Designing a minibinder for a DUF3601 domain-containing protein

The target is a DUF3601 domain-containing protein from Sphingobium yanoikuyae.

Target sequence: MAANRRYMVVSEFVDFDGHVHREGEAWTFLGASYLPYDDGQSLFVSPDGKSEWHIRLQWRPDAQGHILDHFERYVQLEEVG

Starting binder: SRAASRSALARYMARLGKLLKKLENFKTPKQFHKLAQPIKRALREIARRFANASRAELLSFLRSIGKKYPLDERNFSNFYKYFKRLLKKRKRQ

The two are predicted to dock like this:
């Protein structure tokens, strides 16, 4: 994912905190970090350029592993080339 | 021997540096996660095999590798904190 680019949710998913990200949700990607201790993936995004959301995912089969393994199926670049 | 141990540590740290360098060009979270697993293993192995090296010495070595192969600051900081935790949790044998 490229910083300061717009992305859109193209398939619904639920994050670690139980928040639902529905098709059509869009935000600017600000950055990401990997958390080796918990096998976690944090996404930092801004829906409006004024607030920042922290989308937490975890590399576990019983959590968000399927989302992270197939991330391009859930989140895609909003810009069309 | 001590010379062999220092030579072994240098080899482990050189390999770690090469692994960290591969993270500079990841395209997807899946690629990052795959590349991160050997890094985690290498950090665990260093912590276990060089239990007699000081915590400060090992952390300084990792920091110097981070300067040579600049990974995104967030990710490097997280690997540094992970290693710091491994060193704190080292079991005495």
């Amino acid at each position: 994912m490229a910083a300061n680019r717009r992305y859109m949710v193209v398939s619904e998913f639920v994050d670690f905190d139980g928040h639902v990200h529905r098709e059509g949700e869009a935000w600017t990607f600000l950055g990401a970090s990997y958390l080796p201790y918990d096998d976690g993936q944090s996404l930092f995004v801004s829906p409006d350029g004024k607030s920042e959301w922290h989308i937490r995912l975890q590399w576990r089969p019983d959590a968000q592993g399927h989302i992270l393994d197939h991330f391009e199926r859930y989140v895609q670049l909003e810009e069309v080339g | 021997s001590r010379a062999a141990s220092r030579s072994a540590l240098a080899r482990y740290m050189a390999r770690l540096g090469k692994l960290l360098k591969k993270l500079e060009n990841f395209k997807t979270p899946k690629q990052f996660h795959k590349l991160a697993q050997p890094i985690k293993r290498a950090l665990r192995e260093i912590a276990r095999r060089f239990a007699n090296a000081s915590r400060a010495e090992l952390l300084s070595f990792l920091r110097s590798i981070g300067k040579k192969y600049p990974l995104d600051e967030r990710n490097f900081s997280n690997f540094y904190k992970y290693f710091k935790r491994l060193l704190k949790k080292r079991k005495r044998q």

Every structure and outcome here is a computed prediction, with no experimental check.

1. Problem: Is the P29Y/A36I variant an improvement over the starting design? Solution: No, it is a predicted step backward. Both positions lie in the binder's helix 2. Pro29 rested against the target's Phe71, and Tyr29 also reaches Met1, Gln41, Leu43 and Trp59, while Ile36 keeps alanine's contact with target Tyr34. However, binder His33 loses its hold on target Tyr34 and Asp39, and binder Gln37 its hydrogen bond to Tyr34. The added bulk may displace these neighbours. The start remains the incumbent.

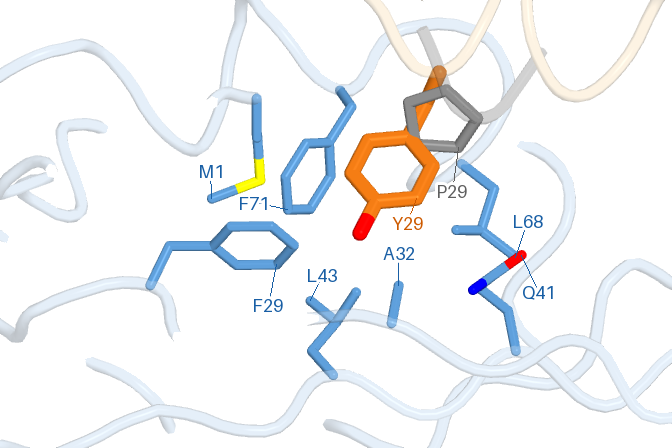
P29Y, with the old side chain gray, the new one orange, and target residues including Met1, Gln41, Leu43 and Phe71 blue. Only one of the repeated predictions is pictured each time, with dashes for its possible hydrogen bonds; the text counts only contacts that most of the models share.

2. Problem: How does P29H/F79V look for binding? Solution: Poor; predicted binding deteriorates. His29 keeps the target's Phe71, adds Leu68 and hydrogen-bonds to Gln41. In helix 4, however, Phe79 lay against target Tyr34 and Pro36, and the smaller valine only grazes Pro36. Binder His33 and Gln37 again lose their hydrogen bonds. Lost ring packing is a plausible cause, though neither mutation is isolated.

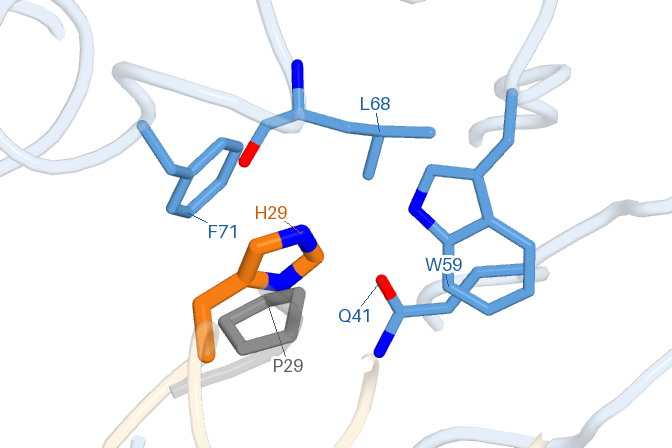
P29H beside target Gln41, Trp59, Leu68 and Phe71.

3. Problem: Does the R85Y variant gain or lose affinity for the target? Solution: Neither; predicted affinity is about unchanged. Arg85, in helix 4, leans on the target's Tyr37, and tyrosine does the same. This contact apparently needs no positive charge. The incumbent keeps its arginine.

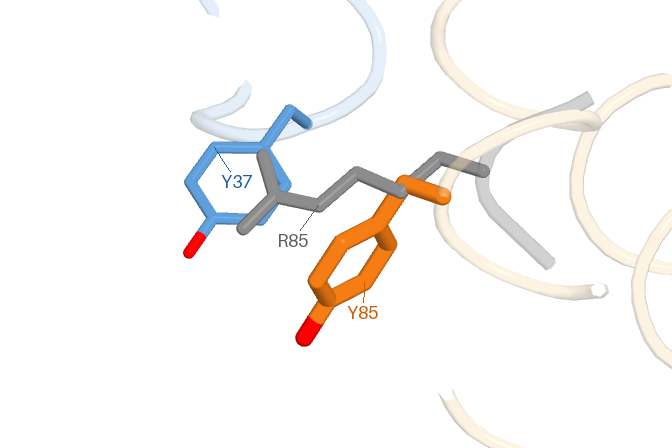
R85Y beside target Tyr37.

4. Problem: Would Q37D/R85W make the binder better? Solution: Probably not; it looks worse in the prediction. Trp85 preserves the contact with target Tyr37. In helix 2, Gln37 hydrogen-bonded to target Tyr34, whereas the shorter, charged aspartate finds no lasting partner. Since position 85 has already tolerated a ring, the missing bond is the likelier cause.

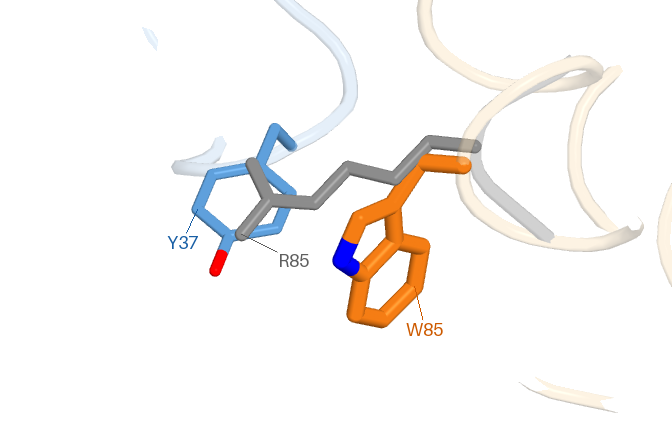
R85W beside target Tyr37.

5. Problem: Is it correct to say that K30R/F79K outperforms the incumbent? Solution: Incorrect; it is predicted to underperform by a wide margin. Lys30, in helix 2, lay against target Trp59 and Asp69, and Phe79 against Tyr34 and Pro36. The variant cannot be placed reliably on the target, so its contacts are unknown. A charge replacing a ring on a nonpolar patch could be costly, but either mutation may contribute.

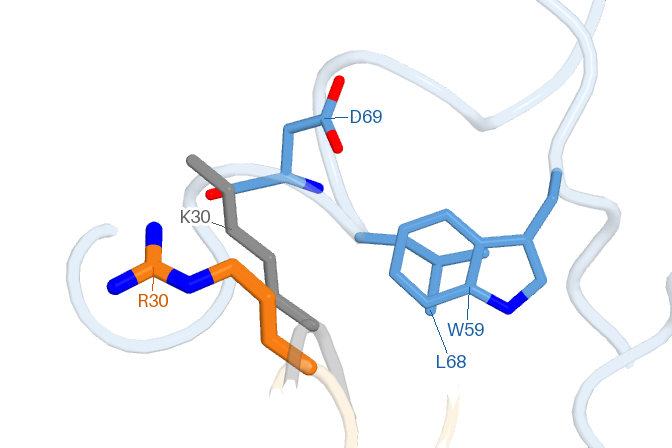
K30R laid onto the earlier design's pose, near target Trp59, Leu68 and Asp69.

6. Problem: Does R11A/F79Y leave the binder's affinity intact? Solution: No, predicted affinity drops sharply, and the binding arrangement becomes uncertain. Arg11, in helix 1, had no lasting contact with the target, while Tyr79 merely adds a hydroxyl to the ring facing target Tyr34 and Pro36. That hydroxyl may fit badly, or Arg11 may support the binder's own fold; the contacts cannot decide.

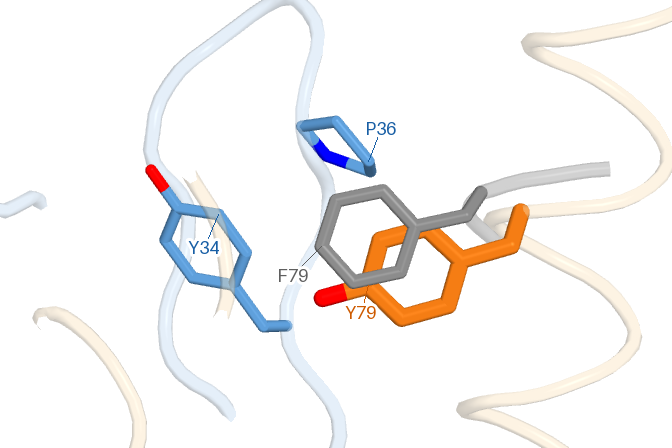
F79Y beside target Tyr34 and Pro36.

7. Problem: Is K30T/Y82R an improvement over the incumbent? Solution: No, it is a large predicted step backward, with no dependable docking. Threonine lacks the long chain that Lys30 laid against target Trp59 and Asp69. Arginine removes the helix 4 ring that covered target Pro36 and Tyr37. Either loss could matter.

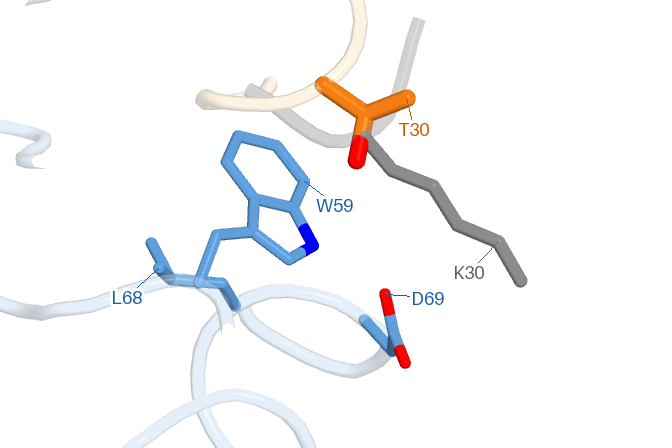
K30T near target Trp59, Leu68 and Asp69.

8. Problem: How does K27E look for binding? Solution: Promising: predicted binding improves. This residue, in the loop before helix 2, makes a backbone-to-backbone hydrogen bond with target Met1 both before and after. Elsewhere, binder Pro29 gains target Leu68 and binder Asn75 bonds to the backbone of target Ala32, while binder Lys40 loses its salt bridge to Asp39. No contact of the glutamate side chain explains the gain; reducing the binder's considerable positive charge may help. K27E becomes the incumbent.

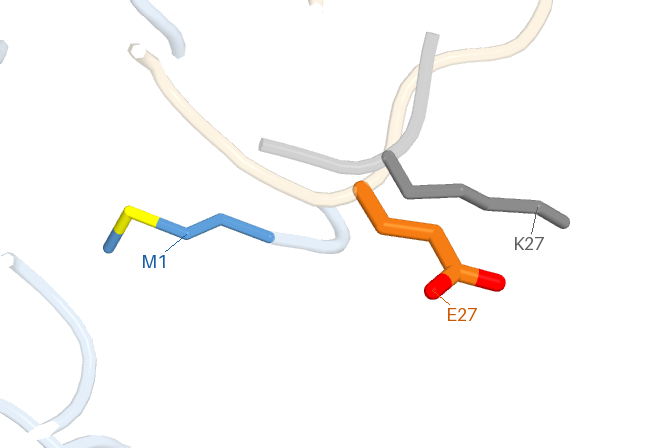
K27E beside target Met1.

9. Problem: Does K40Q/N78F gain or lose affinity? Solution: It loses a great deal of predicted affinity, and its position on the target is unresolved. Lys40, in helix 2, hydrogen-bonded to target Tyr34 and the Pro36 backbone. Asn78, in helix 4, bonded to the Tyr34 backbone and touched Leu35. A phenylalanine side chain cannot make that bond, and glutamine has less reach than lysine, so both are suspects.

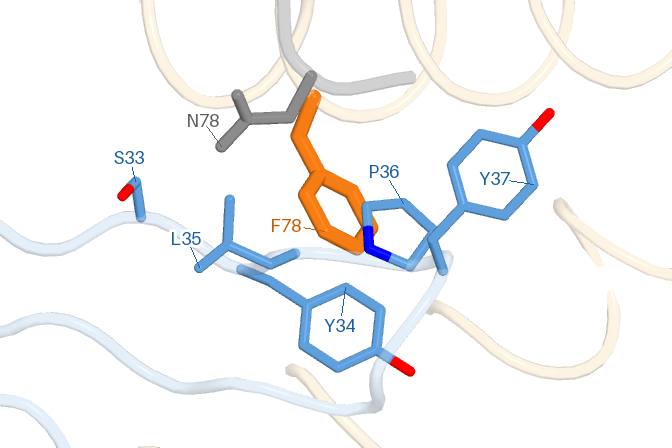
N78F laid onto the earlier design's pose, near target Ser33, Tyr34, Leu35 and Pro36.

10. Problem: Would F79L/R85Q make the binder better? Solution: Probably not; it looks far worse, and no trustworthy complex is predicted. Leucine keeps position 79 nonpolar but lacks the flat face that Phe79 offered target Tyr34 and Pro36. Glutamine shortens the side chain that met target Tyr37. Shape may matter at 79, although this pair cannot establish it.

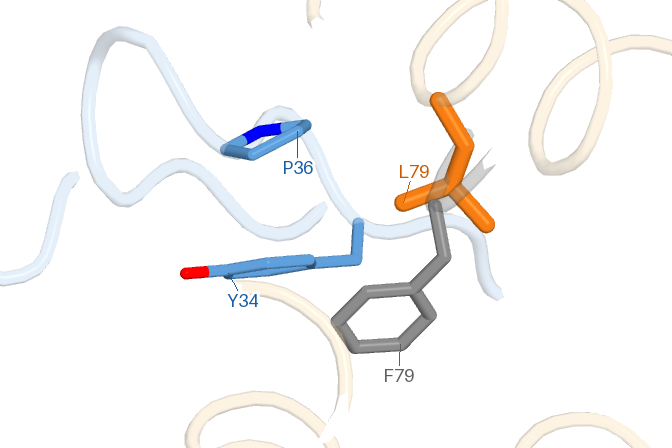
F79L beside target Tyr34 and Pro36.

11. Problem: Is it correct to say that F79D outperforms the incumbent? Solution: Incorrect; it is predicted to underperform badly, with no settled binding mode. Here position 79 changes alone, so this mutation suffices for the loss. Aspartate is small, charged and costly to remove from water, which presumably makes it a poor partner for the rings of target Tyr34 and Pro36.

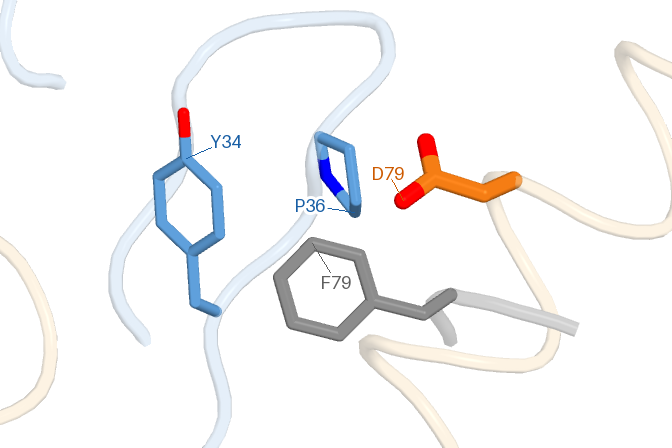
F79D laid onto the earlier design's pose, near target Tyr34 and Pro36.

12. Problem: Does N75Q leave affinity intact? Solution: Yes, predicted affinity is essentially intact. Asn75, in helix 4, hydrogen-bonded to the backbone of target Ala32 and Tyr34 and touched Ser33. Glutamine gives up the Ala32 bond but keeps the rest and nestles against Tyr34. Binder Asn78 trades its Tyr34 packing for a bond to target Ser33. Either amide seems to suit this strand, and the incumbent keeps Asn75.

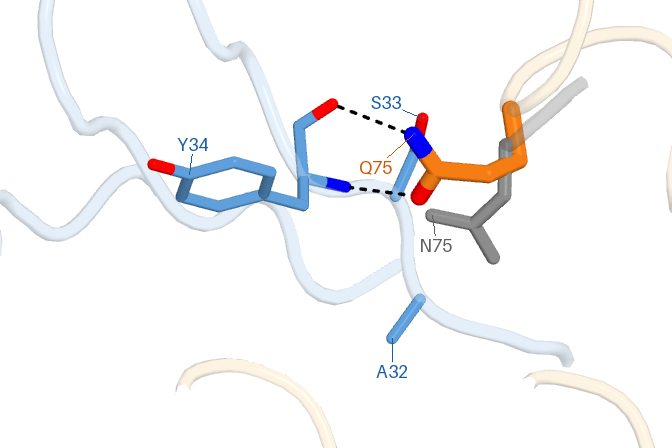
N75Q beside target Ala32, Ser33 and Tyr34.

13. Problem: Is F32Y an improvement over the incumbent? Solution: No, it is a predicted step backward. Phe32, in helix 2, rested against target Tyr34. Tyrosine keeps that contact, hydrogen-bonds to the backbone of target Ala32, and touches Ser33 and Gln41. Meanwhile, the hydrogen bonds from binder His33 to target Asp39 and from binder Lys40 to target Tyr34 disappear. Accommodating the longer ring may cost more than its new bond returns.

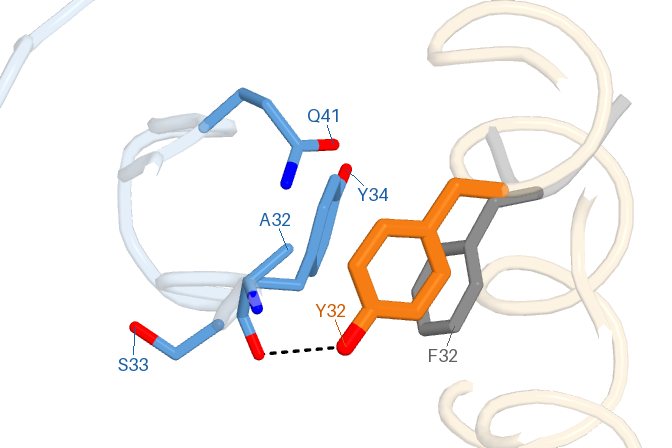
F32Y beside target Ala32, Ser33, Tyr34 and Gln41.

14. Problem: How does E27W look for binding? Solution: Very poor; predicted binding deteriorates greatly, and the binder has no reliable placement. Glu27 held target Met1 through its backbone, as lysine did, so the old contact does not explain the loss. A bulky, hydrophobic ring may disturb a loop that accommodates flexible, charged side chains.

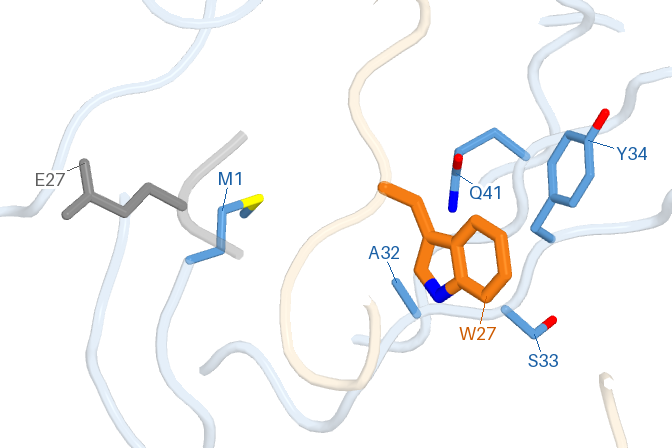
E27W laid onto the earlier design's pose, near target Met1, Ala32, Tyr34 and Gln41.

15. Problem: Does F32I/F79M gain or lose affinity? Solution: It is predicted to lose heavily, leaving the complex ill defined. Both phenylalanines touched target Tyr34, and Phe79 also met Pro36. Their replacements are hydrophobic but not aromatic. The result fits a need for phenylalanine at 79, without separating that from the effect of Ile32.

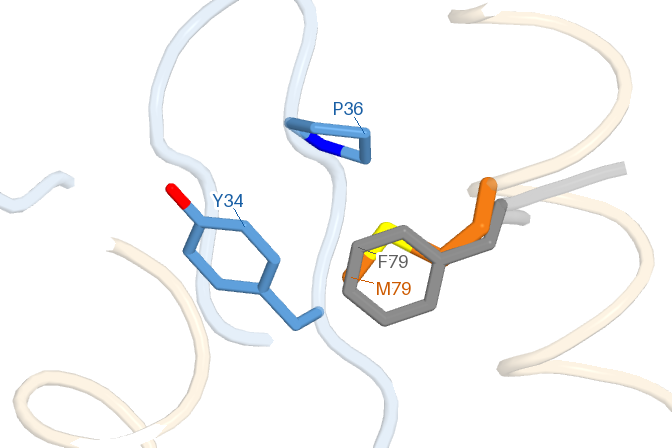
F79M beside target Tyr34 and Pro36.

16. Problem: Would A36L make the binder better? Solution: Probably not; it looks far worse in the prediction. Leucine still touches target Tyr34, as alanine did, but binder His33 and Gln37 lose their contacts with that residue, and binder Pro29 leaves target Leu68. The same Tyr34 contacts vanished in the variant carrying Ile36. Alanine's small size probably lets helix 2 sit close to the target's ring.

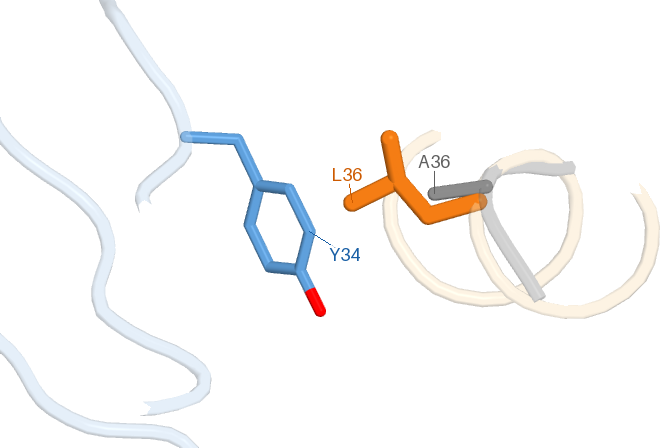
A36L beside target Tyr34.

17. Problem: Is it correct to say that F32Q outperforms the incumbent? Solution: Correct; it is predicted to outperform it. Glutamine gives up phenylalanine's contact with target Tyr34 and hydrogen-bonds to the target's Ala32 backbone and Gln41. Binder Phe26 gains target Ala32, while binder Asn75 loses its bond there. Tyr32 also reached that backbone, but a slim, flexible amide may do so with less strain, and it bonds to Gln41 where tyrosine only touched it. The incumbent now carries K27E/F32Q.

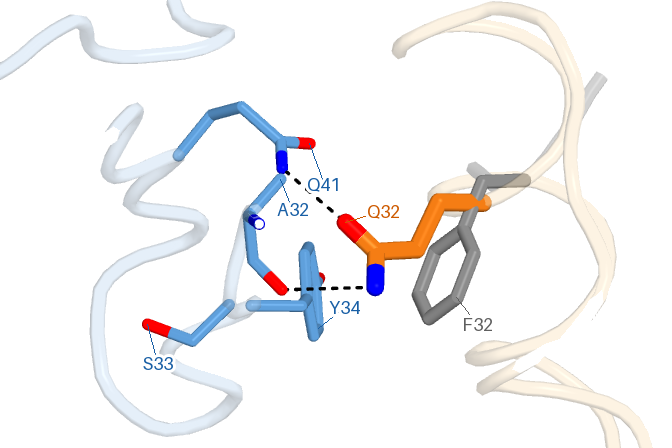
F32Q beside target Ala32, Ser33, Tyr34 and Gln41.

18. Problem: Does H33R leave affinity intact? Solution: No, predicted affinity drops steeply, and no convincing arrangement emerges. His33, in helix 2, lay against target Tyr34 and Trp59. The longer arginine may not settle against those rings with the helix in its present setting, but there are no new contacts from which to judge.

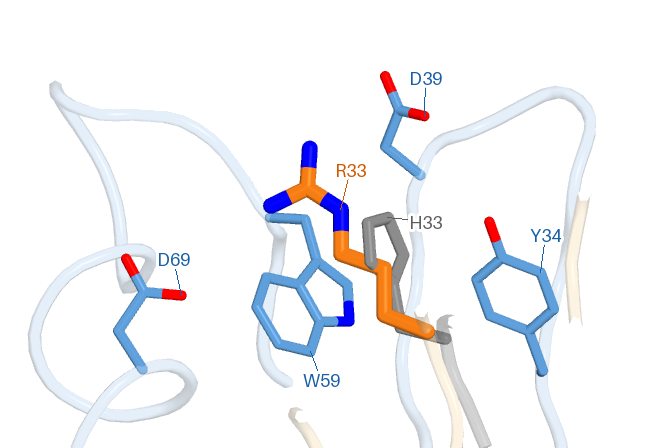
H33R near target Tyr34, Asp39, Trp59 and Asp69.

19. Problem: Is P29L/H33R an improvement over the incumbent? Solution: Yes, it is a predicted improvement. Pro29 touched target Gln41, Leu68 and Phe71; leucine exchanges Leu68 for Met1 and Leu43. Arg33 keeps histidine's contacts with target Tyr34 and Trp59 and forms a salt bridge with Asp39. Binder Lys30 gains a bond to the target's Asp69 backbone, while Phe79 loses Tyr34. Since H33R alone fared so badly, Leu29 may reseat the helix so that arginine fits. P29L is never tried alone, so its independent worth is unknown. Both mutations are kept.

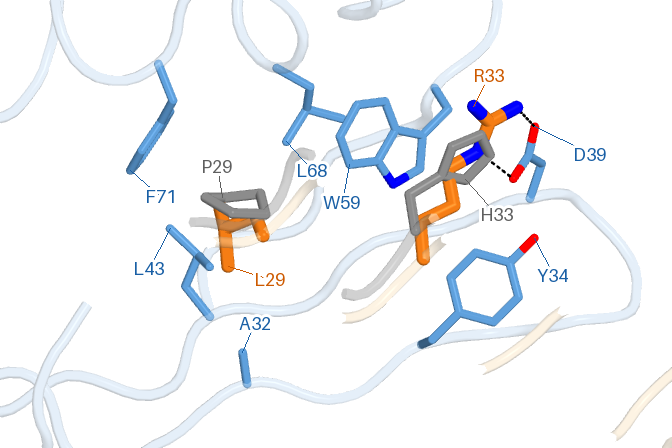
P29L/H33R among target Tyr34, Asp39, Leu43, Trp59 and Phe71.

The best design overall carries K27E/P29L/F32Q/H33R. It is predicted to bind far better than the start, with a confidently modelled interface.

Final binder: SRAASRSALARYMARLGKLLKKLENFETLKQQRKLAQPIKRALREIARRFANASRAELLSFLRSIGKKYPLDERNFSNFYKYFKRLLKKRKRQ

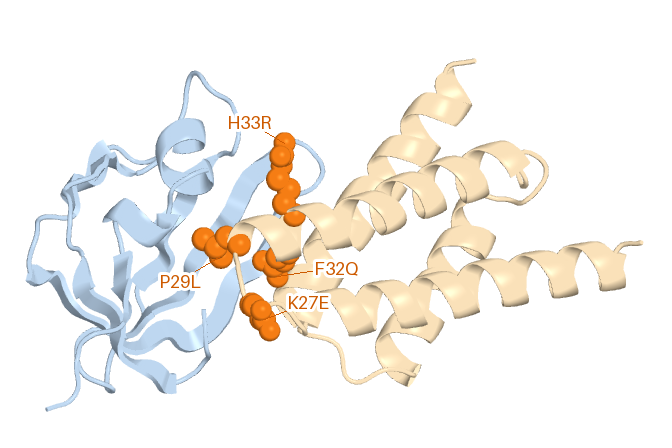
The final complex, with the target pale blue, the binder pale orange, and side chains that differ from the start as orange spheres.

What does this target want from a binder? The predictions favor helices 2 and 4 gathered around the target's stretch from Ala32 to Tyr37, with Tyr34 at the centre. In helix 2, they favor a small Ala36 against that ring, Gln37 hydrogen-bonding to it, and Gln32 bonding to the target's Ala32 backbone and Gln41. Binder Leu29, against the target's nonpolar Met1, Leu43 and Phe71, is favored together with Arg33, which bridges to Asp39. In the preceding loop, glutamate is preferred at 27.

In helix 4, the predictions favor Phe79 against target Pro36 and amides at 75 and 78 for the Tyr34 backbone. Every variant that replaces Phe79 fares worse, though only aspartate is tried alone. Position 85 accepts arginine or tyrosine against target Tyr37. Binder Lys30, Lys40, Asn78 and Tyr82 seem worth keeping, but each is changed only alongside another mutation.

The predictions disfavor bulk at binder position 36, tryptophan at 27, tyrosine at 32, aspartate at 79, and Arg33 with proline still at 29. A larger side chain that touches more of this target can still score a net loss if its neighbours are pushed out of place.